Mutating an antibody Fv against 6-carboxy-5,6,7,8-tetrahydropterin synthase

The starting design is an antibody Fv that sits across a loop-rich surface and the neighbouring helical edge of a Lewinellaceae 6-carboxy-5,6,7,8-tetrahydropterin synthase. Nothing here is measured in the lab: the structures and the effect of each mutation are all computed predictions.

Target sequence: MHYLTRRETFNAAHKLAVKDWPDDKNKEIFGKCANHNWHGHNYDLRVTVSGTPDPMTGFVLDAKKLSDLVRREVVDKLDHSNLNLDIDWFADGKQPTTENLTTQIFQRLEAGVAELGASLYRVRLYETENIYADYYGPAGRK

Starting design: VH: EVQLVESGGGLVQPGGSLRLSCAASGFTVTKSILHWVRQAPGKGLEWVAATNLSWDLYTYADSVKGRFTISADTSKNTAYLQMNSLRAEDTAVYYCARYTPEPPGETHYWGQGTLVTVSS VL: DIQMTQSPSSLSASVGDRVTITCRASQSVYSRLAWYQQKPGKAPKLLIYSASYLASGVPSRFSGSRSGTDFTLTISSLQPEDFATYYCQQFGSGSTFGQGTKVEIK

Co-folded model of the target and the binder:
């Protein structure tokens, strides 16, 4: 079993707030992400796929097609957007936290990665250099 | 199936009011981003407003700010555009649209539109 | 508001011609731009999203591209059903349509 990781970056803004909470509770729980003004992040996205290298080519999958998939389904939709205002992924009211964004990205890539002949292993999303979330899918690791 | 049906258009005098409805089926309005777009007869498209109801977010074009208000009735799965202080230049066909990604790709859903005529 | 300058406002073309329509944004909208086709009496139909991606069910003769603030819709070989009016729409800051390009049969 071999793993291949594709890295992409994008910028997006969000606000974290529970609608029915007073402002001071939202500030206590979400900190600066509950600010009146939108808060932006430069996200670093790492998409890891798994598979067996093709005996003839040596590749787990076509890396160009993986890049195209990730850009089409995620990066070019989210880049320079407002996750609360512009993106319907959180229109159901789920907070656009890094964890929830990581889950949404996994769900939107899984079928496309399968069509390329590999399995989506993990989505890793950095909201800062020091803070990231990992999601391994509903079944988890392994 | 996703469908949007606008209604409530008609003839109204300048300074009057009118409420348009956007009835949705196949999806929930409180889990979607909705847009209102209008088109004056023989003219191009003009964006009017957008809403994300679950976040209580509303954006309006400068030409309608202060006069138009979006609301919804979740029990009827319907969004509304309340139009006040109507002017002749508000005469148009009004569309509601759902801009939603669908994996793979993206799909936009539009109603067939409802005509508003503002004339004395 | 971001201004979208669409050109030409109209053009005449024959079946099989290559058609190019442009939109220029007054400031950067990144790739947050869509292209639509509209036929008389009908609602607009999405052709291109995120500047360059083909919407579901749209023929591959349609394509979109971006260079900075300049956006291009191309129809590689015009078909009889492609005679319509075309619009760009930006989502970079609020939303704005271009004024439209009417494509007519020569």
């Amino acid at each position: 079993m071999h793993y291949l990781t594709r890295r992409e970056t994008f910028n997006a803004a969000h606000k974290l707030a529970v609608k029915d909470w007073p402002d001071d509770k939202n500030k206590e729980i979400f900190g600066k992400c509950a600010n009146h003004n939108w808060h932006g992040h430069n996200y670093d996205l790492r998409v890891t796929v798994s598979g067996t290298p093709d005996p003839m080519t040596g590749f787990v999958l076509d890396a160009k097609k993986l890049s195209d998939l990730v850009r089409r389904e995620v990066v070019d939709k989210l880049d320079h957007s407002n996750l609360n205002l512009d993106i319907d992924w959180f229109a159901d009211g789920k907070q656009p936290t890094t964890e929830n964004l990581t889950t949404q990205i996994f769900q939107r890539l899984e079928a496309g990665v399968a069509e390329l002949g590999a399995s989506l292993y993990r989505v890793r999303l950095y909201e800062t250099e020091n803070i990231y979330a990992d999601y391994y899918g509903p079944a988890g690791r392994k | 199936e996703v469908q949007l049906v606008e209604s409530g258009g008609g003839l109204v005098q300048p300074g009057g009011s009118l409420r348009l409805s956007c009835a949705a089926s196949g999806f929930t309005v409180t889990k979607s981003i909705l847009h209102w777009v209008r088109q004056a007869p023989g003219k191009g498209l003009e964006w009017v407003a957008a809403t994300n109801l679950s976040w209580d977010l509303y954006t309006y074009a400068d030409s309608v700010k202060g006069r138009f208000t979006i609301s919804a009735d979740t029990s009827k799965n319907t969004a509304y555009l309340q139009m006040n202080s109507l002017r002749a230049e508000d005469t148009a066909v009004y569309y509601c649209a759902r801009y939603t990604p669908e994996p793979p790709g993206e799909t936009h859903y539009w109603g067939q539109g409802t005509l508003v005529t503002v004339s004395s | 508001d971001i201004q979208m300058t669409q050109s030409p406002s109209s053009l005449s073309a024959s079946v099989g011609d290559r058609v190019t329509i442009t939109c220029r944004a007054s400031q950067s909208v990144y790739s947050r731009l869509a292209w639509y086709q509209q036929k008389p009496g009908k609602a607009p139909k999405l052709l291109i999203y995120s500047a360059s991606y083909l919407a579901s069910g749209v023929p591959s003769r349609f394509s979109g591209s971006r260079s900075g603030t300049d956006f291009t819709l191309t129809i590689s070989s015009l078909q009889p059903e492609d005679f319509a009016t075309y619009y760009c729409q930006q989502f970079g800051s609020g939303s704005t349509f271009g004024q439209g390009t009417k494509v007519e049969i020569k």

Numbering runs sequentially along each chain and follows no antibody scheme. Binder residues carry a VH or VL label, and unlabelled residues belong to the target.

VH covers the target loop running from N84 to P96. VH I33 lies against D86, I87 and D88, while CDR-H2 hydrogen-bonds to the loop's backbone and packs against it through VH W55 and VH L57. CDR-H3 reaches toward the helix carrying E73 and K77. VL meets the same helix through VL Y49 and VL Y53, and the loop just after it through VL Y30 and VL R32. Each mutant is made from the best design so far, the working design, and is compared with it.

1. VH D56→I replaces a CDR-H2 aspartate that lies against target K19 and forms a salt bridge with it. With this mutation, the binder is expected to bind less tightly. The isoleucine still touches the lysine, but it has no charge to offer the amino group. The lost ion pair is the likely cost, and hydrocarbon contact does not appear to repay it. The aspartate stays.

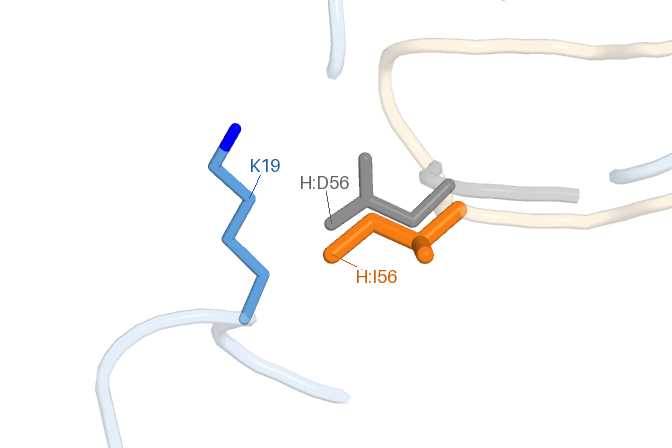
VH D56→I beside target K19, with the old side chain in gray, the new one in orange and the target in blue. Only one of the repeated predictions is pictured each time, with dashes for its possible hydrogen bonds; the discussion ignores those that don't recur across predictions.

2. VH G105→S adds a side chain to a CDR-H3 glycine whose backbone hydrogen-bonds to target E73 and K77. The predicted affinity shows no real departure from that of the working design. The serine makes no consistent contact with the target, and VH N52 also loses its packing against A91. Since these losses carry no evident cost, the glycine's bonds probably contribute little at this stage. The mutation is not kept.

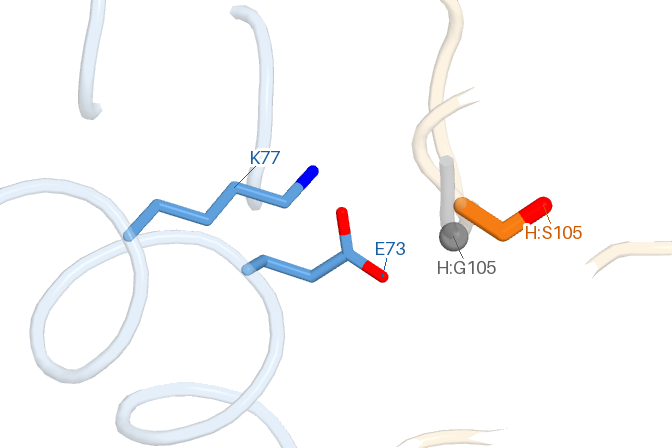
VH G105→S with target E73 and K77.

3. VL Y49→Q changes a framework tyrosine that rests against target K77. With glutamine here, the binder ends up binding worse in the prediction. The mutant cannot be placed on the target with confidence, so there are no new contacts to read. An aromatic face suits the long aliphatic stem of a lysine, and a flexible, polar glutamine is plausibly a poor substitute. The tyrosine remains.

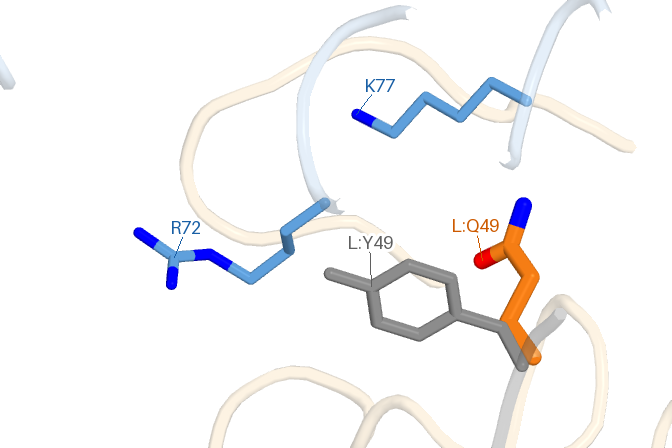
VL Y49→Q with target R72 and K77.

4. VH L53→F puts an aromatic ring in place of a CDR-H2 leucine that only grazes target K19. The modelled hold of the binder on the target tightens. Yet the phenylalanine is just as marginal a neighbour of K19, and the backbone bonds from VH G105 to E73 and K77 disappear. The contacts do not explain the gain. This mutant becomes the working design.

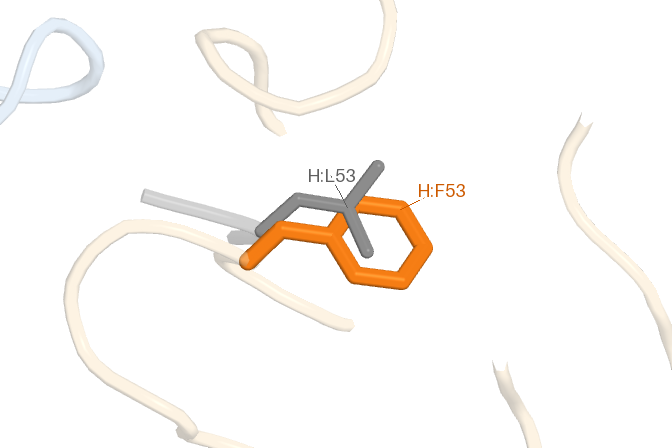
VH L53→F, with no target residue near enough to be drawn.

5. VH P101→S changes a CDR-H3 proline that lay against target K77 and D88 at the start, but has no consistent contact in the current working design. With the serine, the binder is expected to bind more tightly. The new residue packs against K77, hydrogen-bonds to D88 and W89, and uses its backbone to bond with D88 and R108. VH G105 also regains its bond to E73. Proline has neither a backbone NH nor a polar side chain, so serine probably suits this polar patch by supplying both and letting the loop adjust. The mutation is carried forward alongside VH L53→F.

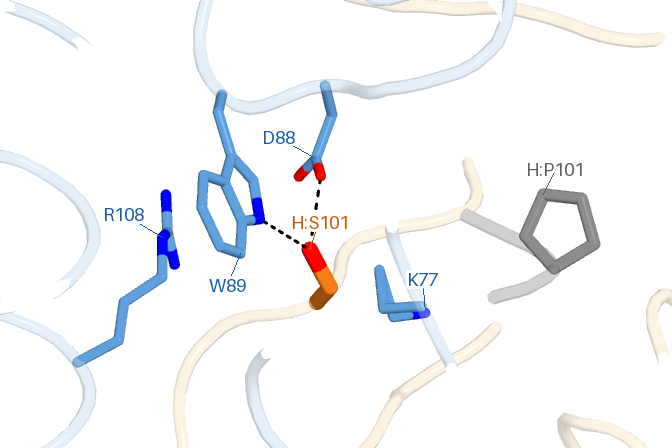
VH P101→S with target K77, D88, W89 and R108, the old binder superposed on the new pose.

6. VL Y30→L swaps the CDR-L1 tyrosine lying against target H80 for an aliphatic residue. Predicted affinity declines from that of the working design. The leucine still reaches H80, while across the interface VH L57 loses contact with N84. Merely touching the histidine seems not to be enough, perhaps because a branched side chain fits against its ring less well than a flat one does. The tyrosine stays.

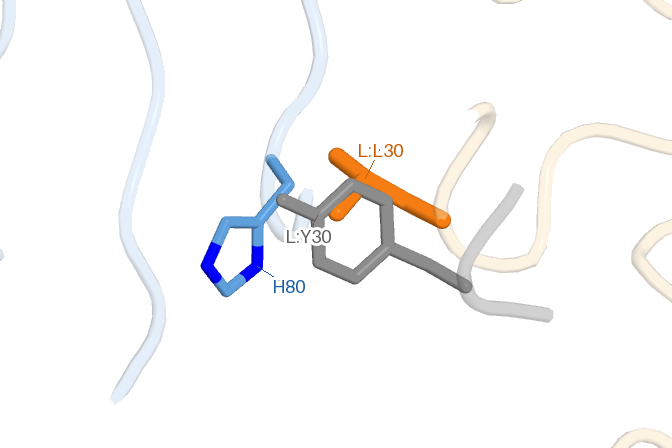
VL Y30→L next to target H80.

7. VH P104→I changes a CDR-H3 proline that just brushes target E73. In the model, the binder ends up binding about as well as before. The isoleucine packs properly against E73, but neighbouring VH P103 comes away from R108. This looks like one modest contact traded for another, and the working design keeps its proline.

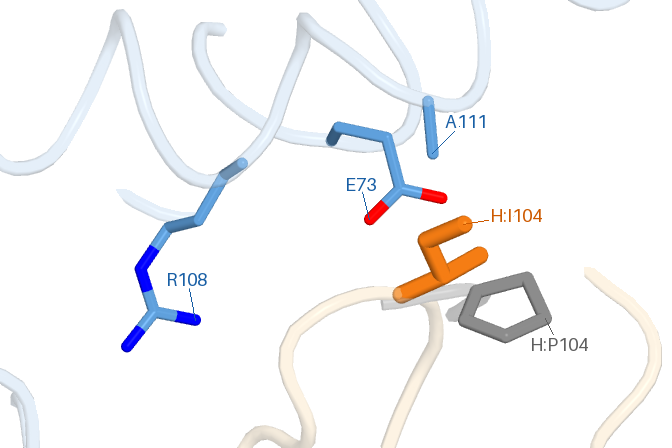
VH P104→I with target E73, R108 and A111.

8. VL Y30→H returns to the tyrosine against target H80, this time with a smaller, polar ring. The predicted hold on the target is essentially unchanged. The histidine keeps the contact with H80. Taken with the leucine mutant, this suggests that a flat aromatic side chain is what counts and that the tyrosine hydroxyl is dispensable. With nothing gained, the mutation is set aside.

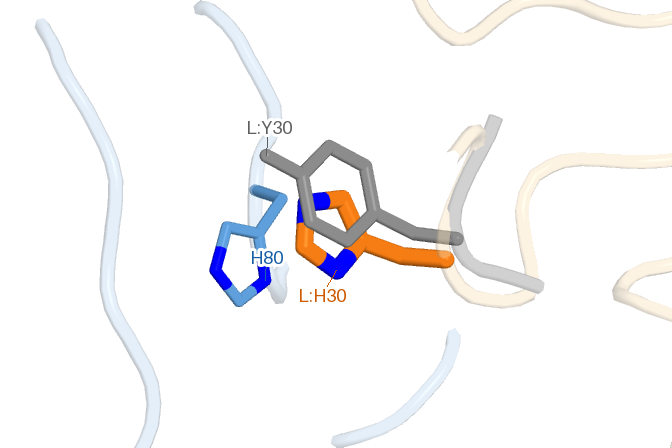
VL Y30→H next to target H80.

9. VL R32→V shortens a CDR-L1 arginine that forms a salt bridge with target D86, hydrogen-bonds to the backbone of K77, and packs against S81 and D86. With valine, the binder is expected to bind much less tightly, and no reliable pose emerges for the mutant. The arginine links the end of the target helix to the following loop, using both its length and its charged tip. Valine has neither, which probably accounts for the size of the loss. The arginine is retained.

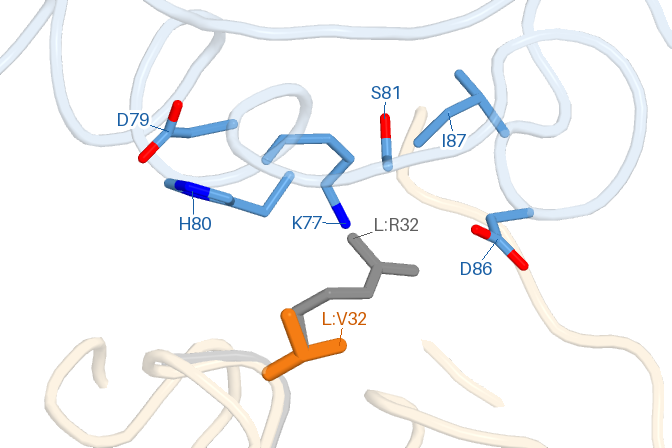
VL R32→V with target K77, D79, H80, S81, D86 and I87, the mutant superposed on the earlier design's pose.

10. VH Y99→S removes a large ring near the start of CDR-H3, where the tyrosine has only a glancing contact with target D88. The computed affinity falls below that of the working design. The serine has the same glancing contact, so the interface offers no direct explanation. The tyrosine may support CDR-H3 from within the antibody, though that is conjecture. It stays in place.

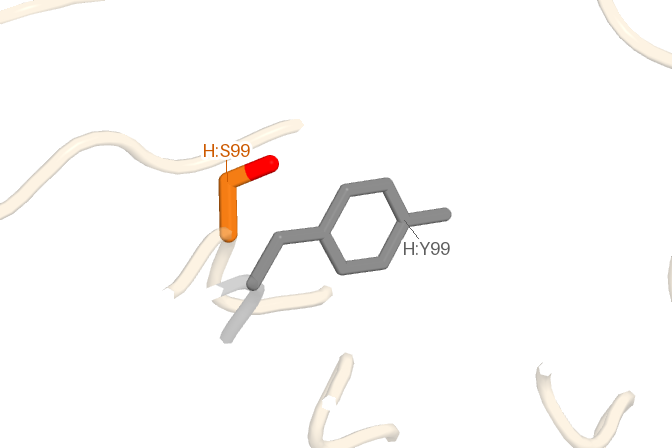
VH Y99→S, with no target residue within drawing range.

11. VH T30→F enlarges a CDR-H1 threonine that scarcely reaches target A91. The binder is predicted to end up binding about as well as before. The phenylalanine engages A91 no more than the threonine does. At this edge of the interface the extra bulk apparently finds nothing to pack against, and the mutation is not kept.

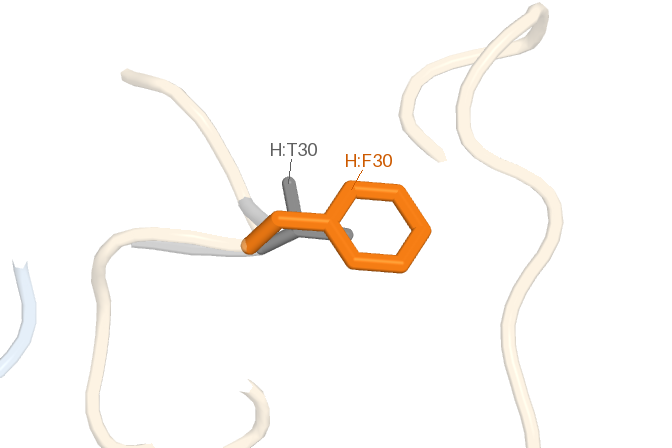
VH T30→F, with no target residue close enough to show.

12. VH F53→V revisits the phenylalanine introduced earlier, which only skims target K19. The modelled hold on the target stays about the same. The valine has no consistent target contact at all. The earlier gain over leucine is therefore hard to credit to the aromatic ring, since a small branched residue does about as well. An indirect effect on CDR-H2 is possible, but the contacts leave the question open. The phenylalanine remains.

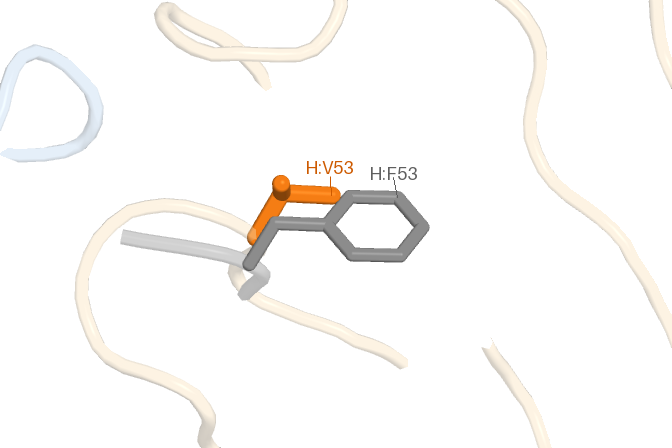
VH F53→V, with no target residue near enough to appear.

13. VH K31→R keeps the positive charge on a CDR-H1 residue that lies against target D92. With arginine, the binder is expected to bind just as tightly. The packing persists, and a hydrogen bond to the D92 backbone is added. A bond at the rim probably competes with water and brings little net benefit. The working design keeps the lysine.

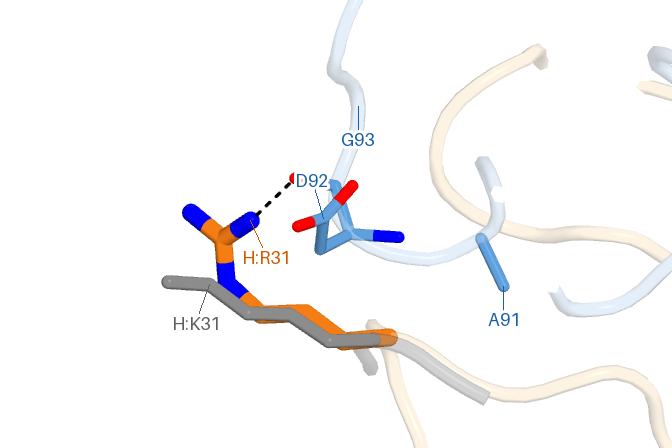
VH K31→R with target A91, D92 and G93.

14. VH W55→F trims a CDR-H2 tryptophan that packs against target N84, G93, Q95 and P96 and hydrogen-bonds to the backbone of F90. Predicted affinity stays level with the working design. The phenylalanine packs against N84, F90 and G93, giving up the hydrogen bond and the reach to Q95 and P96, while VH N52 loses its contact with A91. A smaller aromatic ring seems to cover enough of this loop, so the indole bond is probably not essential. The tryptophan stays.

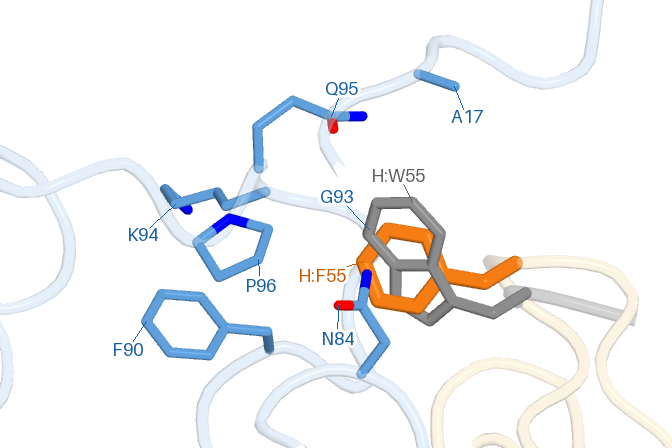
VH W55→F with target A17, N84, F90, G93, K94, Q95 and P96.

15. VH P104→Y places a large aromatic residue where the proline makes only slight contact with target E73. In the prediction, the binder ends up binding better. The tyrosine lies against L69, E73, A111 and G112, bonding through its own backbone to E73 and through its hydroxyl to the backbone of G112. Nearby bonds rearrange: VH S101 and the VH E102 backbone gain hydrogen bonds to K77. In exchange, VH T100 and VH S101 each lose a bond to D88, and VH S101 no longer packs against K77. Isoleucine here gives no gain, so simply removing the proline is not sufficient. The likely advantage is a ring long enough to span two helices, with a polar tip to secure it. This mutation joins the working design.

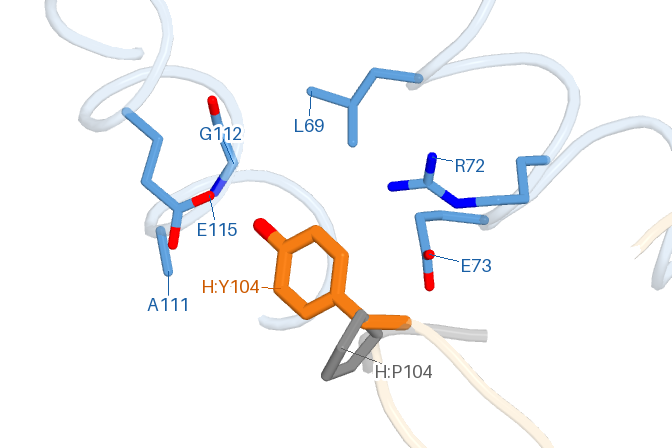
VH P104→Y with target L69, R72, E73, A111, G112 and E115.

16. VH N52→Y enlarges a CDR-H2 asparagine that hydrogen-bonds to the backbone of target N84 and packs against A91. The predicted hold on the target loosens sharply. The tyrosine packs against N84 and bonds to the backbones of F90 and A91, and VH K31 gains a salt bridge with D92. However, the original bond to N84 is gone, as is the one from VH S54 to A91. The ring probably disturbs a close fit between CDR-H2 and the target loop, and the new contacts do not compensate. The asparagine is retained.

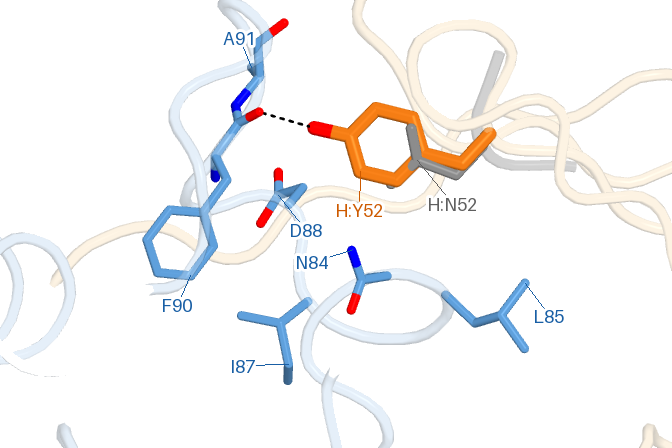
VH N52→Y with target N84, L85, I87, D88, F90 and A91.

17. VH E102→G removes the side chain of a CDR-H3 glutamate that bonds to target K77 through its backbone. With glycine, the binder is expected to bind less tightly. That backbone bond survives, but VH Y104 loses both its packing and its hydrogen bond at G112, and VH G105 loses a bond to K77. Glycine probably makes the loop more mobile and unseats the tyrosine. Losing a negative charge near R108 may also contribute. The glutamate stays.

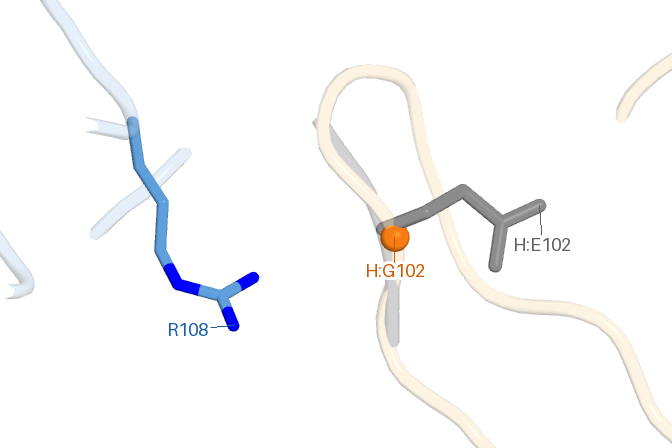
VH E102→G near target R108.

The best design overall is the mutant from step 15, which carries VH L53→F, VH P101→S and VH P104→Y with VL unchanged. It is predicted to bind far better than the starting design, though its modelled interface is only moderately confident.

Final design: VH: EVQLVESGGGLVQPGGSLRLSCAASGFTVTKSILHWVRQAPGKGLEWVAATNFSWDLYTYADSVKGRFTISADTSKNTAYLQMNSLRAEDTAVYYCARYTSEPYGETHYWGQGTLVTVSS VL: DIQMTQSPSSLSASVGDRVTITCRASQSVYSRLAWYQQKPGKAPKLLIYSASYLASGVPSRFSGSRSGTDFTLTISSLQPEDFATYYCQQFGSGSTFGQGTKVEIK

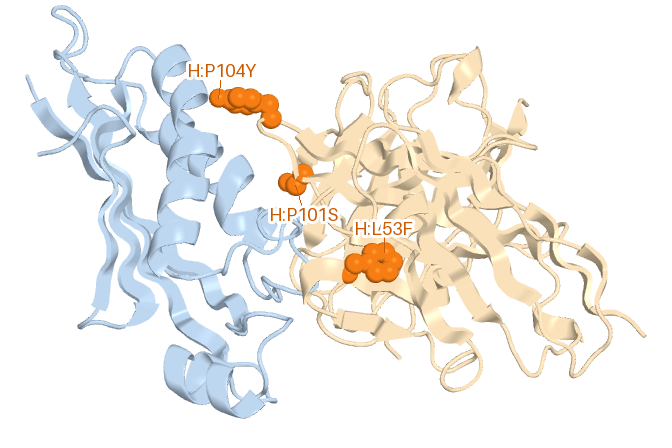
The final complex, with the target in pale blue, the binder in pale orange and the side chains that differ from the start as orange spheres.

On this target, the predictions favor a binder that grips both the N84 to P96 loop and the adjoining helices. The loop is best met by a long, positive side chain at VL R32 to pair with D86, and a compact polar one at VH N52 to bond with the N84 backbone. Mutations at these two positions bring the largest predicted losses. Along the helices, the models favor a small hydrogen-bonding residue at VH 101, near K77, D88 and R108, and a tyrosine at VH 104 reaching from L69 and E73 to A111 and G112.

They also favor an acid at VH 56 opposite K19, and aromatic rings at VL 49 against K77 and VL 30 against H80. Either tryptophan or phenylalanine serves at VH 55. Phenylalanine is preferred to leucine at VH 53, with valine about as good, for reasons the contacts do not reveal. The changes tried at VH 30 and VH 31 offer little. The predictions argue against bulk at VH 52, hydrophobic replacements for the salt-bridging residues, and stripping the side chains from VH Y99 or VH E102, which may support CDR-H3 while making little contact themselves.